# Shaping a nanobody against a Flexivirga DUF4352 protein

The target is a DUF4352 domain-containing protein from Flexivirga.

Target sequence: MINGDSSGKFKLAVKSMVKAPASAYAAANLNKSNGTLYYVNFDVTNLGGSKYGFHPTSVNMFELRPVFGASQKGRTGGAPLQDMPGCKAGSYTNMSVGQTASACYFYQITGPAPTQVMWYDFTTKIVWSK

Starting nanobody, numbered sequentially along the chain: EVQLVESGGGLVQPGGSLRLSCAASGYTSDIDIMGWYRQAPGKGREFVAAISYFGNTHYADSVKGRFTISRDNSKNTVYLQMNSLRAEDTAVYYCAALSDSEGFRLYWGQGTQVTVSS

In silico complex, binder last:
Amino acid sequence: MINGDSSGKFKLAVKSMVKAPASAYAAANLNKSNGTLYYVNFDVTNLGGSKYGFHPTSVNMFELRPVFGASQKGRTGGAPLQDMPGCKAGSYTNMSVGQTASACYFYQITGPAPTQVMWYDFTTKIVWSK
Amino acid sequence: EVQLVESGGGLVQPGGSLRLSCAASGYTSDIDIMGWYRQAPGKGREFVAAISYFGNTHYADSVKGRFTISRDNSKNTVYLQMNSLRAEDTAVYYCAALSDSEGFRLYWGQGTQVTVSS
């Protein structure tokens, strides 16, 4: 589905986008005034061709993000290095070709709840809708 | 609107180092992610590294361990320290910034040439 050059080919499936529990703000040391915290859970499948190995956190957090509306402001928190309440950290361990693994990125967003997540790498655009 | 100005590119020998800088100006309060892409001749743009407003980093596997991204939020400036450079790192390096104002907004610098050759 996605061709990442040095990361090879992979398949990406967004499984959920959910509001984080209140405890997550303290766990991540986040200021609530920057918006509501959302988790994006996804599965990634290594389809081969990576030059340097492929792991769940090879998915570029810069290219996977919620779709922000006109009245929204969001900040990407990145892949957690440790588990957060409801957001399981992705592994840095290389995946075998054909293997699927899960990861979670988090975002802080003002305004209404986002309804879509987008992957855009300037070649491939994929949108997941609720 | 946001303007990005890159500096620090040049010619360097294999194994050498360069430090790229990119300063953002204009409506910078909405910028979240700053980072770097690169484009070698005949290839598409390739992600290199990015850093969030909160300091979380993401590196392409091809540069992990050799490149370090950092930012100074008070100056709206992102830096890329490139060590142990290889011929395969030769490319035009583009600064990128993402704004969360009025939906997804992506801004690009004009690029700076990095050439690694003996």

Every structure and outcome here is a computed prediction, not a measurement.

## The loops facing the target's Phe62 and Gly74 to Gly77

What happens if the binder takes Asp32Gly + Ser52Asp + Asn56Lys? In CDR1, Asp32 lies against the target's Arg75 and hydrogen-bonds to Thr76. In CDR2, Ser52 grazes the target's Met61, Thr76 and Gly77, while Asn56 bonds to the Gly77 backbone. The modelled interface deteriorates sharply, and the candidate has no reliable pose. Glycine cannot make aspartate's side-chain hydrogen bonds, which may be part of the cost.

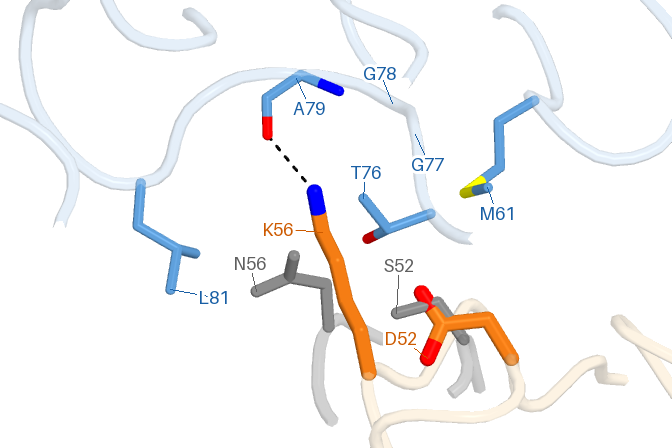
Asn56Lys and Ser52Asp near target Met61, Thr76 and Gly77, with old side chains gray, new ones orange and target residues blue. The close-ups each come from a single predicted structure, whose polar contacts are dashed; the text goes by what most predictions agree on, which may be fewer bonds.

How about Asn56Lys + Asp100Ser + Gly103Tyr? All three original residues bond to the target's backbone: Asn56 at Gly77 and, from CDR3, Asp100 at Gly74 and Gly103 at Gly69. The result is a large deterioration of the modelled interface. The new contacts are uncertain, but tyrosine might deny CDR3 a backbone shape that glycine allows.

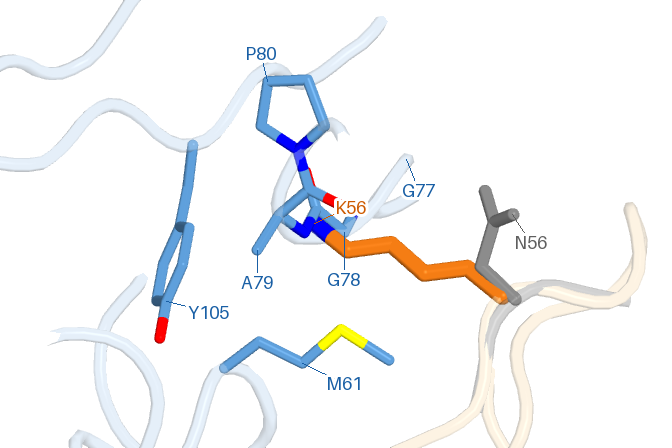
Asn56Lys, laid onto the earlier design's pose, beside target Gly77, Gly78 and Ala79.

What does CDR3 make of Leu98Phe + Glu102Pro + Leu106Ser? Both leucines touch the target's Phe62, with Leu98 also reaching Arg65 and Leu106 reaching Phe122. The binder's Glu102 only skims the target loop around Ala70. Here too the modelled interface deteriorates badly, leaving the binder's placement unclear. A small polar serine is plausibly a poor partner for aromatic rings.

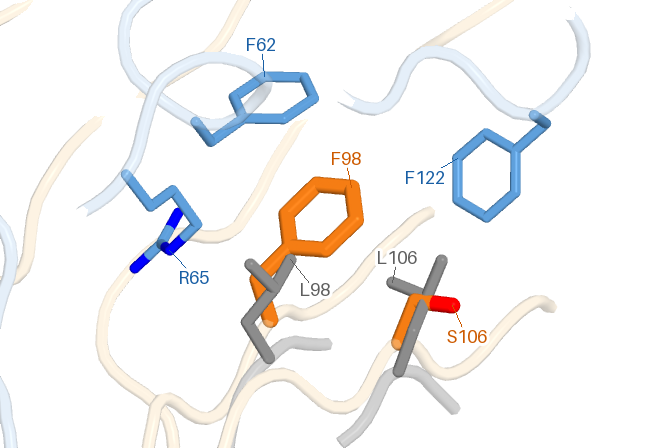
Leu98Phe and Leu106Ser with target Phe62, Arg65 and Phe122.

Where does Asp32Tyr + Ile33Val + Ser101Tyr lead? Asp32 bonds to the target's Thr76, Ile33 rests on its Phe62 and Thr76, and Ser101 brushes its Gln72. The modelled interface deteriorates. With no dependable pose to inspect, one possible reason is that a bulky tyrosine cannot reproduce the short aspartate's bonding geometry.

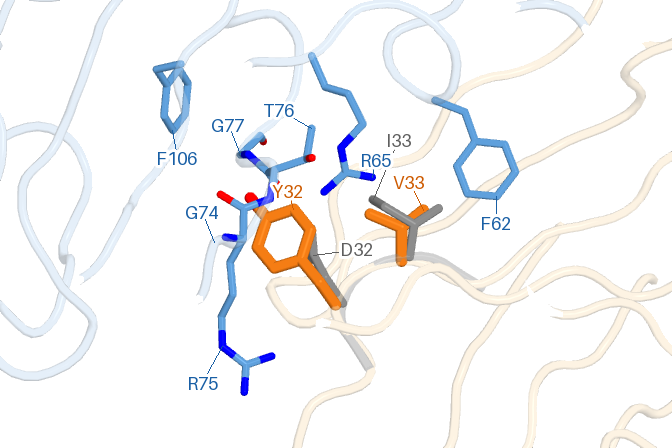
Asp32Tyr and Ile33Val, overlaid on the earlier pose, near target Phe62, Arg75 and Thr76.

Suppose the edits are Ser52Thr + Leu98Pro + Glu102Arg: what follows? Ser52 and Glu102 make only glancing contact, whereas Leu98 sits against the target's Phe62 and Arg65. This candidate's modelled interface deteriorates, and its contacts cannot be assigned. Proline removes a backbone hydrogen-bond donor and restricts the chain, so it may distort the base of CDR3.

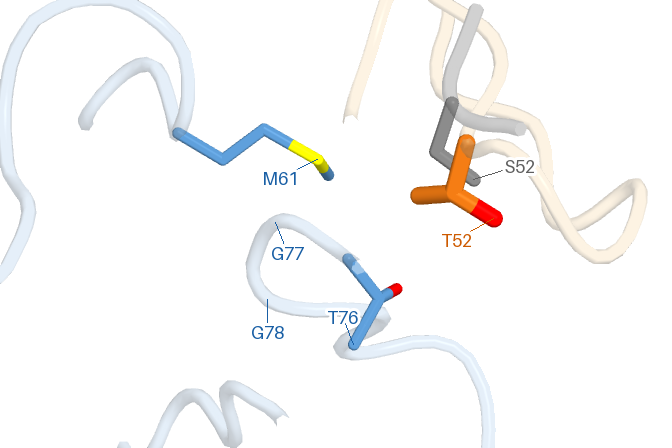
Ser52Thr beside target Met61, Thr76, Gly77 and Gly78.

How do three larger side chains, Ser52Lys + Asn56Gln + Leu98Trp, fare? The serine and asparagine face the target's Gly77, and the leucine meets its Phe62 and Arg65. A steep deterioration of the modelled interface follows, with no settled pose. Crowding is a reasonable guess, and even glutamine's extra carbon could misplace the amide that bonds to the target backbone.

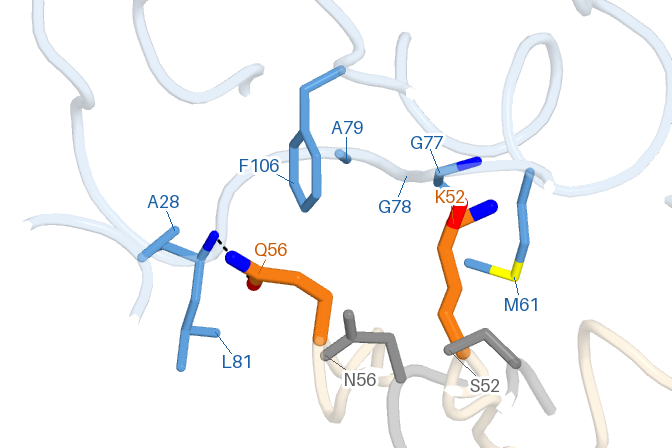
Asn56Gln and Ser52Lys near target Met61, Gly77, Ala79 and Leu81.

What would you expect from Ile31Pro + Leu98Phe + Leu106Ser? Ile31 in CDR1 hardly reaches the target's Arg75, while both leucines lean on its Phe62. The modelled interface deteriorates severely, and the binding geometry is unresolved. Two candidates now share Leu98Phe + Leu106Ser and a similar fate, which casts suspicion on that pair without separating its members.

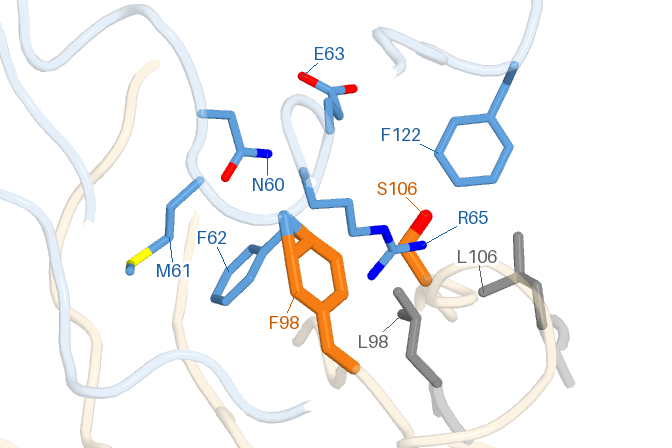
Leu98Phe and Leu106Ser among target Phe62, Glu63, Arg65 and Phe122.

And Asp32Asn + Ala50Ile + Ser52Pro? Asp32 bonds to the target's Thr76, Ala50 in CDR2 touches its Phe62, and Ser52 sits lightly by its Met61. The deterioration of the modelled interface is large, and no trustworthy pose emerges. A lost charge, extra bulk beside the target's ring and a proline in CDR2 could each contribute.

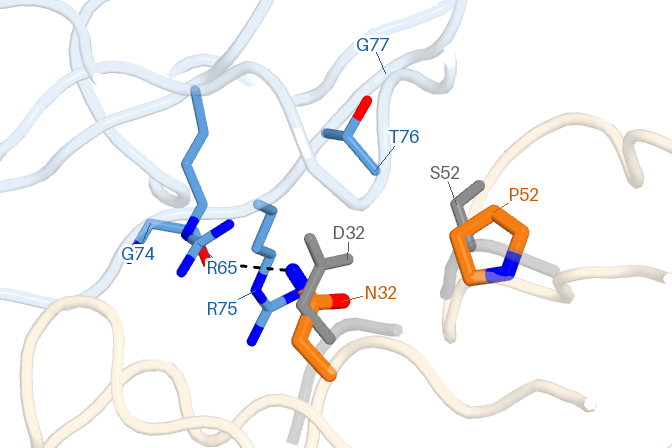
Asp32Asn and Ser52Pro with target Arg65, Arg75, Thr76 and Gly77.

What comes of Ile31Gln + Ile33Tyr + Asp100Thr? Ile31 is peripheral, but Ile33 contacts the target's Phe62 and Thr76, and Asp100 its Phe68 and Gly74. The modelled interface deteriorates greatly. Although the new arrangement is uncertain, a space that suits isoleucine may be too tight for tyrosine.

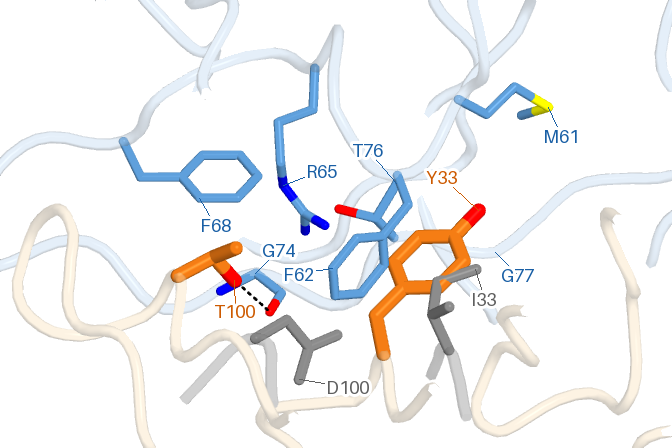
Asp100Thr and Ile33Tyr near target Phe62, Phe68, Gly74 and Thr76.

Which way does Ile33Phe + Ser52Asp + Asn56Leu go? Ile33 lies on the target's Phe62 and Thr76, Ser52 grazes its Gly77, and Asn56 bonds to that glycine's backbone. The modelled interface deteriorates, without a clear pose. A ring at position 33 may again be too large, and aspartate at 52 would bring a charge toward uncharged target residues.

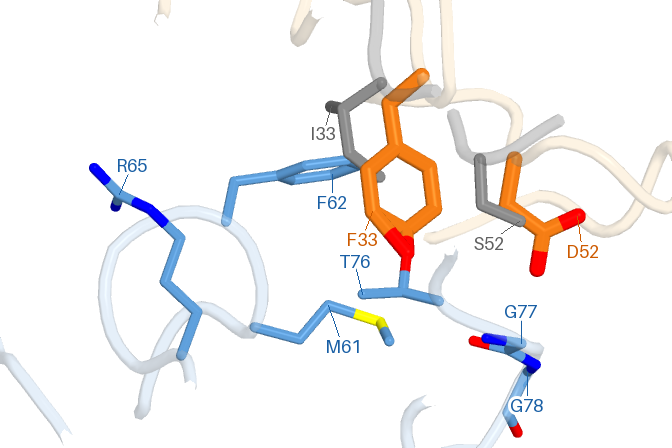
Ile33Phe and Ser52Asp beside target Met61, Phe62, Thr76 and Gly77.

## The surface around the target's Met61, Arg65 and Phe122

What is the effect of His58Arg + Leu98Phe + Phe104Leu? His58 in CDR2 rests on the target's Met61, and both Leu98 and Phe104 in CDR3 meet its Arg65. The answer is a deterioration of the modelled interface, with contacts too uncertain to read. Swapping flat rings for flexible chains at 58 and 104 may loosen the fit, though Leu98Phe is also a suspect.

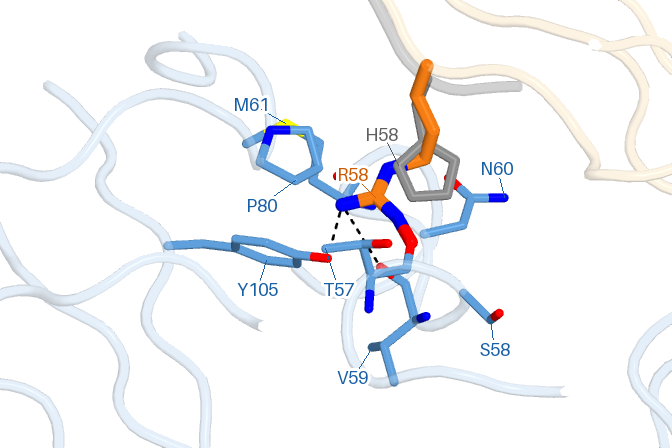
His58Arg near target Asn60, Met61 and Tyr105.

How does Asp30Ser + Ile33Val + His58Asp compare with the starting nanobody, still the best design so far? Asp30 in CDR1 forms a salt bridge with the target's Lys73, Ile33 touches its Phe62 and Thr76, and His58 its Met61. The modelled interface deteriorates, and the pose is in doubt. The missing salt bridge could matter, as could a carboxylate placed against nonpolar methionine.

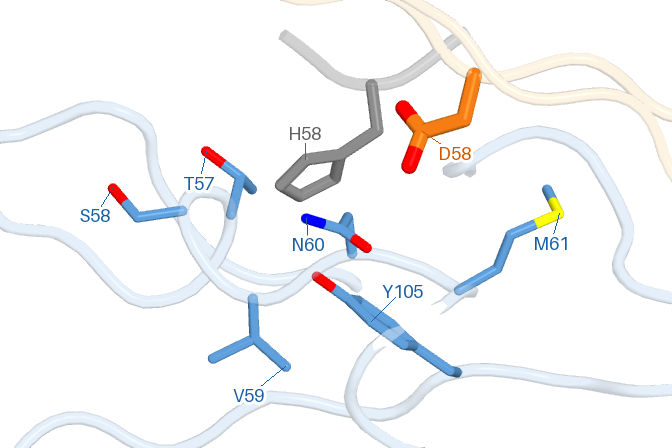
His58Asp with target Val59, Asn60, Met61 and Tyr105.

What if the combination is Asp30Ser + Ile33Val + Leu106Phe? The same CDR1 residues change, this time along with the leucine that touches the target's Phe62 and Phe122. The modelled interface improves greatly, and all three edits are carried forward in the new best design so far.

The binder's Phe106 keeps both aromatic partners, and Val33 adds the target's Met61 to its contacts. Ser30 has no steady partner, so its former salt bridge appears dispensable. Elsewhere, Ala50 reaches the target's Met61, while His58 and Asn56 gain hydrogen bonds to the target backbone at Met61 and Ala79, respectively. Asp100 stops pressing against the target's Phe68 and Gly74. The binder seems to settle more closely around Met61, which would also make His58Asp a likely liability in the previous candidate, but no single edit can claim the gain.

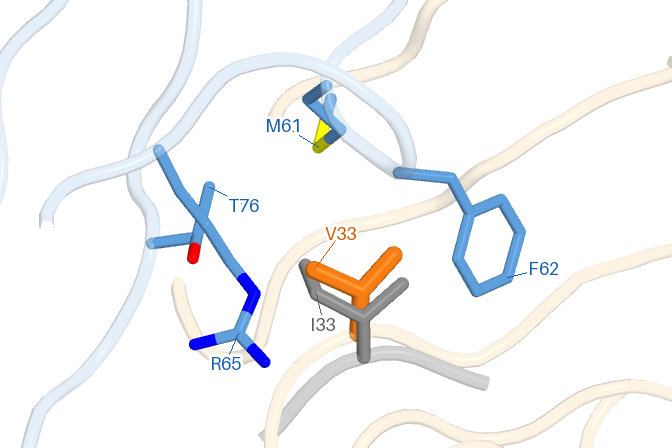
Ile33Val among target Met61, Phe62, Arg65 and Thr76.

Starting from this design, what does Gly35Tyr + His58Trp + Asp100Gln do? Gly35 just reaches the target's Phe62. His58 now nestles among its Asn60, Met61, Ala79 and Tyr105, bonding to the backbone, and Asp100 touches its Lys73 and pairs backbone to backbone with Gly74. The modelled interface deteriorates sharply, leaving no credible pose. Large rings at 35 and 58 may overfill the site, and tryptophan may be unable to match histidine's hydrogen bonds.

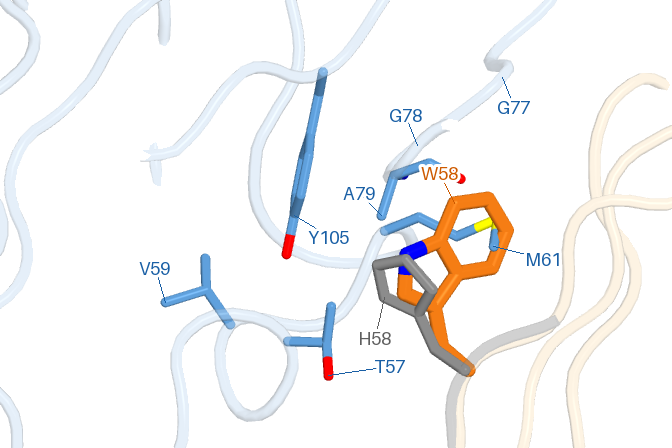
His58Trp, placed on the earlier pose, near target Met61, Ala79 and Tyr105.

What about Ala50Ser + Ser52Ile + Phe104Asp? Ala50 contacts the target's Met61 and Phe62, Ser52 its Met61 and Gly77, and Phe104 spreads across its Glu63, Leu64, Arg65, Met118 and Tyr120. Against the best design so far, the modelled interface deteriorates heavily. The new contacts are unknown, but aspartate at 104 would plausibly give up broad packing while bringing a negative charge near the target's Glu63.

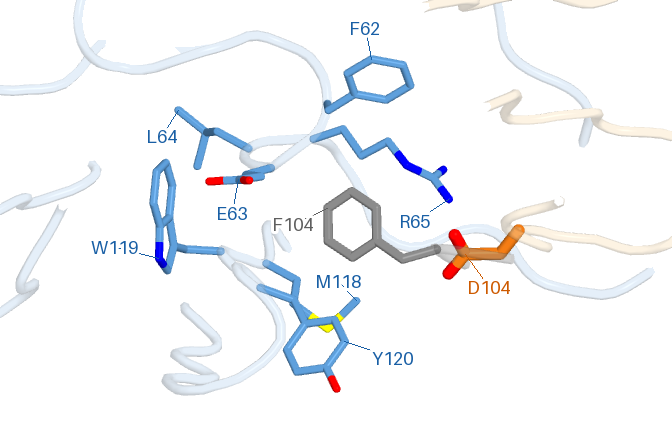
Phe104Asp, superimposed on the earlier pose, with target Glu63, Arg65, Met118 and Tyr120.

## The patches at the target's Leu81 and Phe122

How does the interface respond to Asn56Ile + Glu102Gly + Phe106Val? Asn56 bonds to the target's Ala79 backbone and touches Leu81 and the target's own Phe106. Glu102 has no lasting contact, and the binder's Phe106 lies against the target's Phe62 and Phe122. The modelled interface improves, and these edits are kept.

Ile56 gives up the hydrogen bond and fits against the target's Ala79, Leu81 and Phe106, a nonpolar patch that probably suits it. Leucine at 56 appeared in a poorer candidate, but with different companion edits. Val106 retains only the target's Phe122, and Gly102 skims its Arg65 and the loop around Ala70. The binder also gains a hydrogen bond from Tyr53 to target Arg75, a salt bridge from Asp100 to target Lys73, and a bond from the Ser101 backbone to target Arg65. Glycine's flexibility may help CDR3 adjust, although the three contributions cannot be separated.

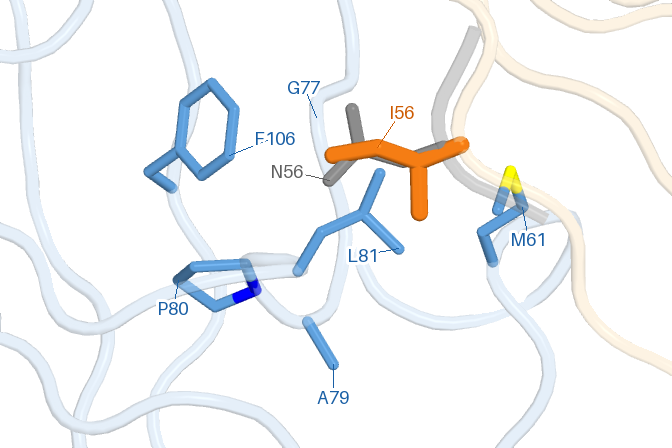
Asn56Ile beside target Ala79, Leu81 and Phe106.

## The whole interface

The best design overall carries Asp30Ser + Ile33Val + Asn56Ile + Glu102Gly + Leu106Val. Its modelled interface is greatly improved over the start, and its pose is predicted with confidence.

Final sequence: EVQLVESGGGLVQPGGSLRLSCAASGYTSSIDVMGWYRQAPGKGREFVAAISYFGITHYADSVKGRFTISRDNSKNTVYLQMNSLRAEDTAVYYCAALSDSGGFRVYWGQGTQVTVSS

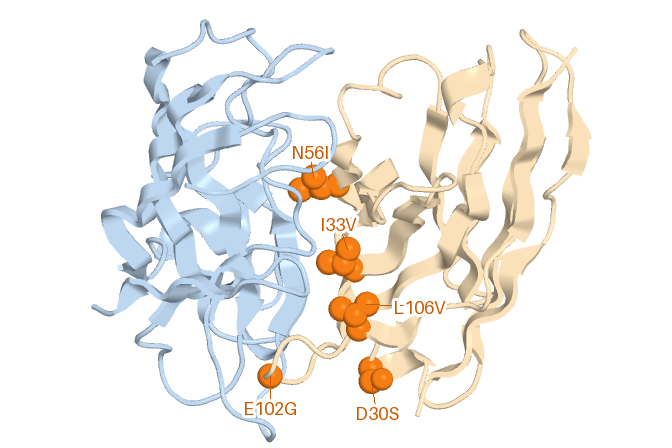
The final complex, with the target pale blue, the binder pale orange and side chains that differ from the start as orange spheres.

So what does this target want from a binder? The predictions favor nonpolar cover for its Met61, Phe62 and Phe122. The binder supplies this through compact Val33, Ala50 and Ala96, through Leu98, and through the framework rings of Tyr37, Phe47 and Trp108. Binder position 106 appears to accept hydrophobic side chains of several sizes. Ile56 suits the target's Leu81 patch, and aromatic Phe104 covers the surface around its Arg65 and Tyr120.

Around that core, the favored design keeps well-placed polar groups. Asp32 bonds to the target's Thr76 and forms a salt bridge with its Arg65, His58 bonds to its Met61 backbone, and Asp100 pairs with its Lys73.

The predictions lean against rings at binder positions 33, 35 and 98, proline at 98, serine at 106, and replacing Asp32, Ala50, Ser52, His58, Asp100 or Phe104. Because every candidate combines edits, these cautions are inferences from patterns, and none is a verdict on a single residue.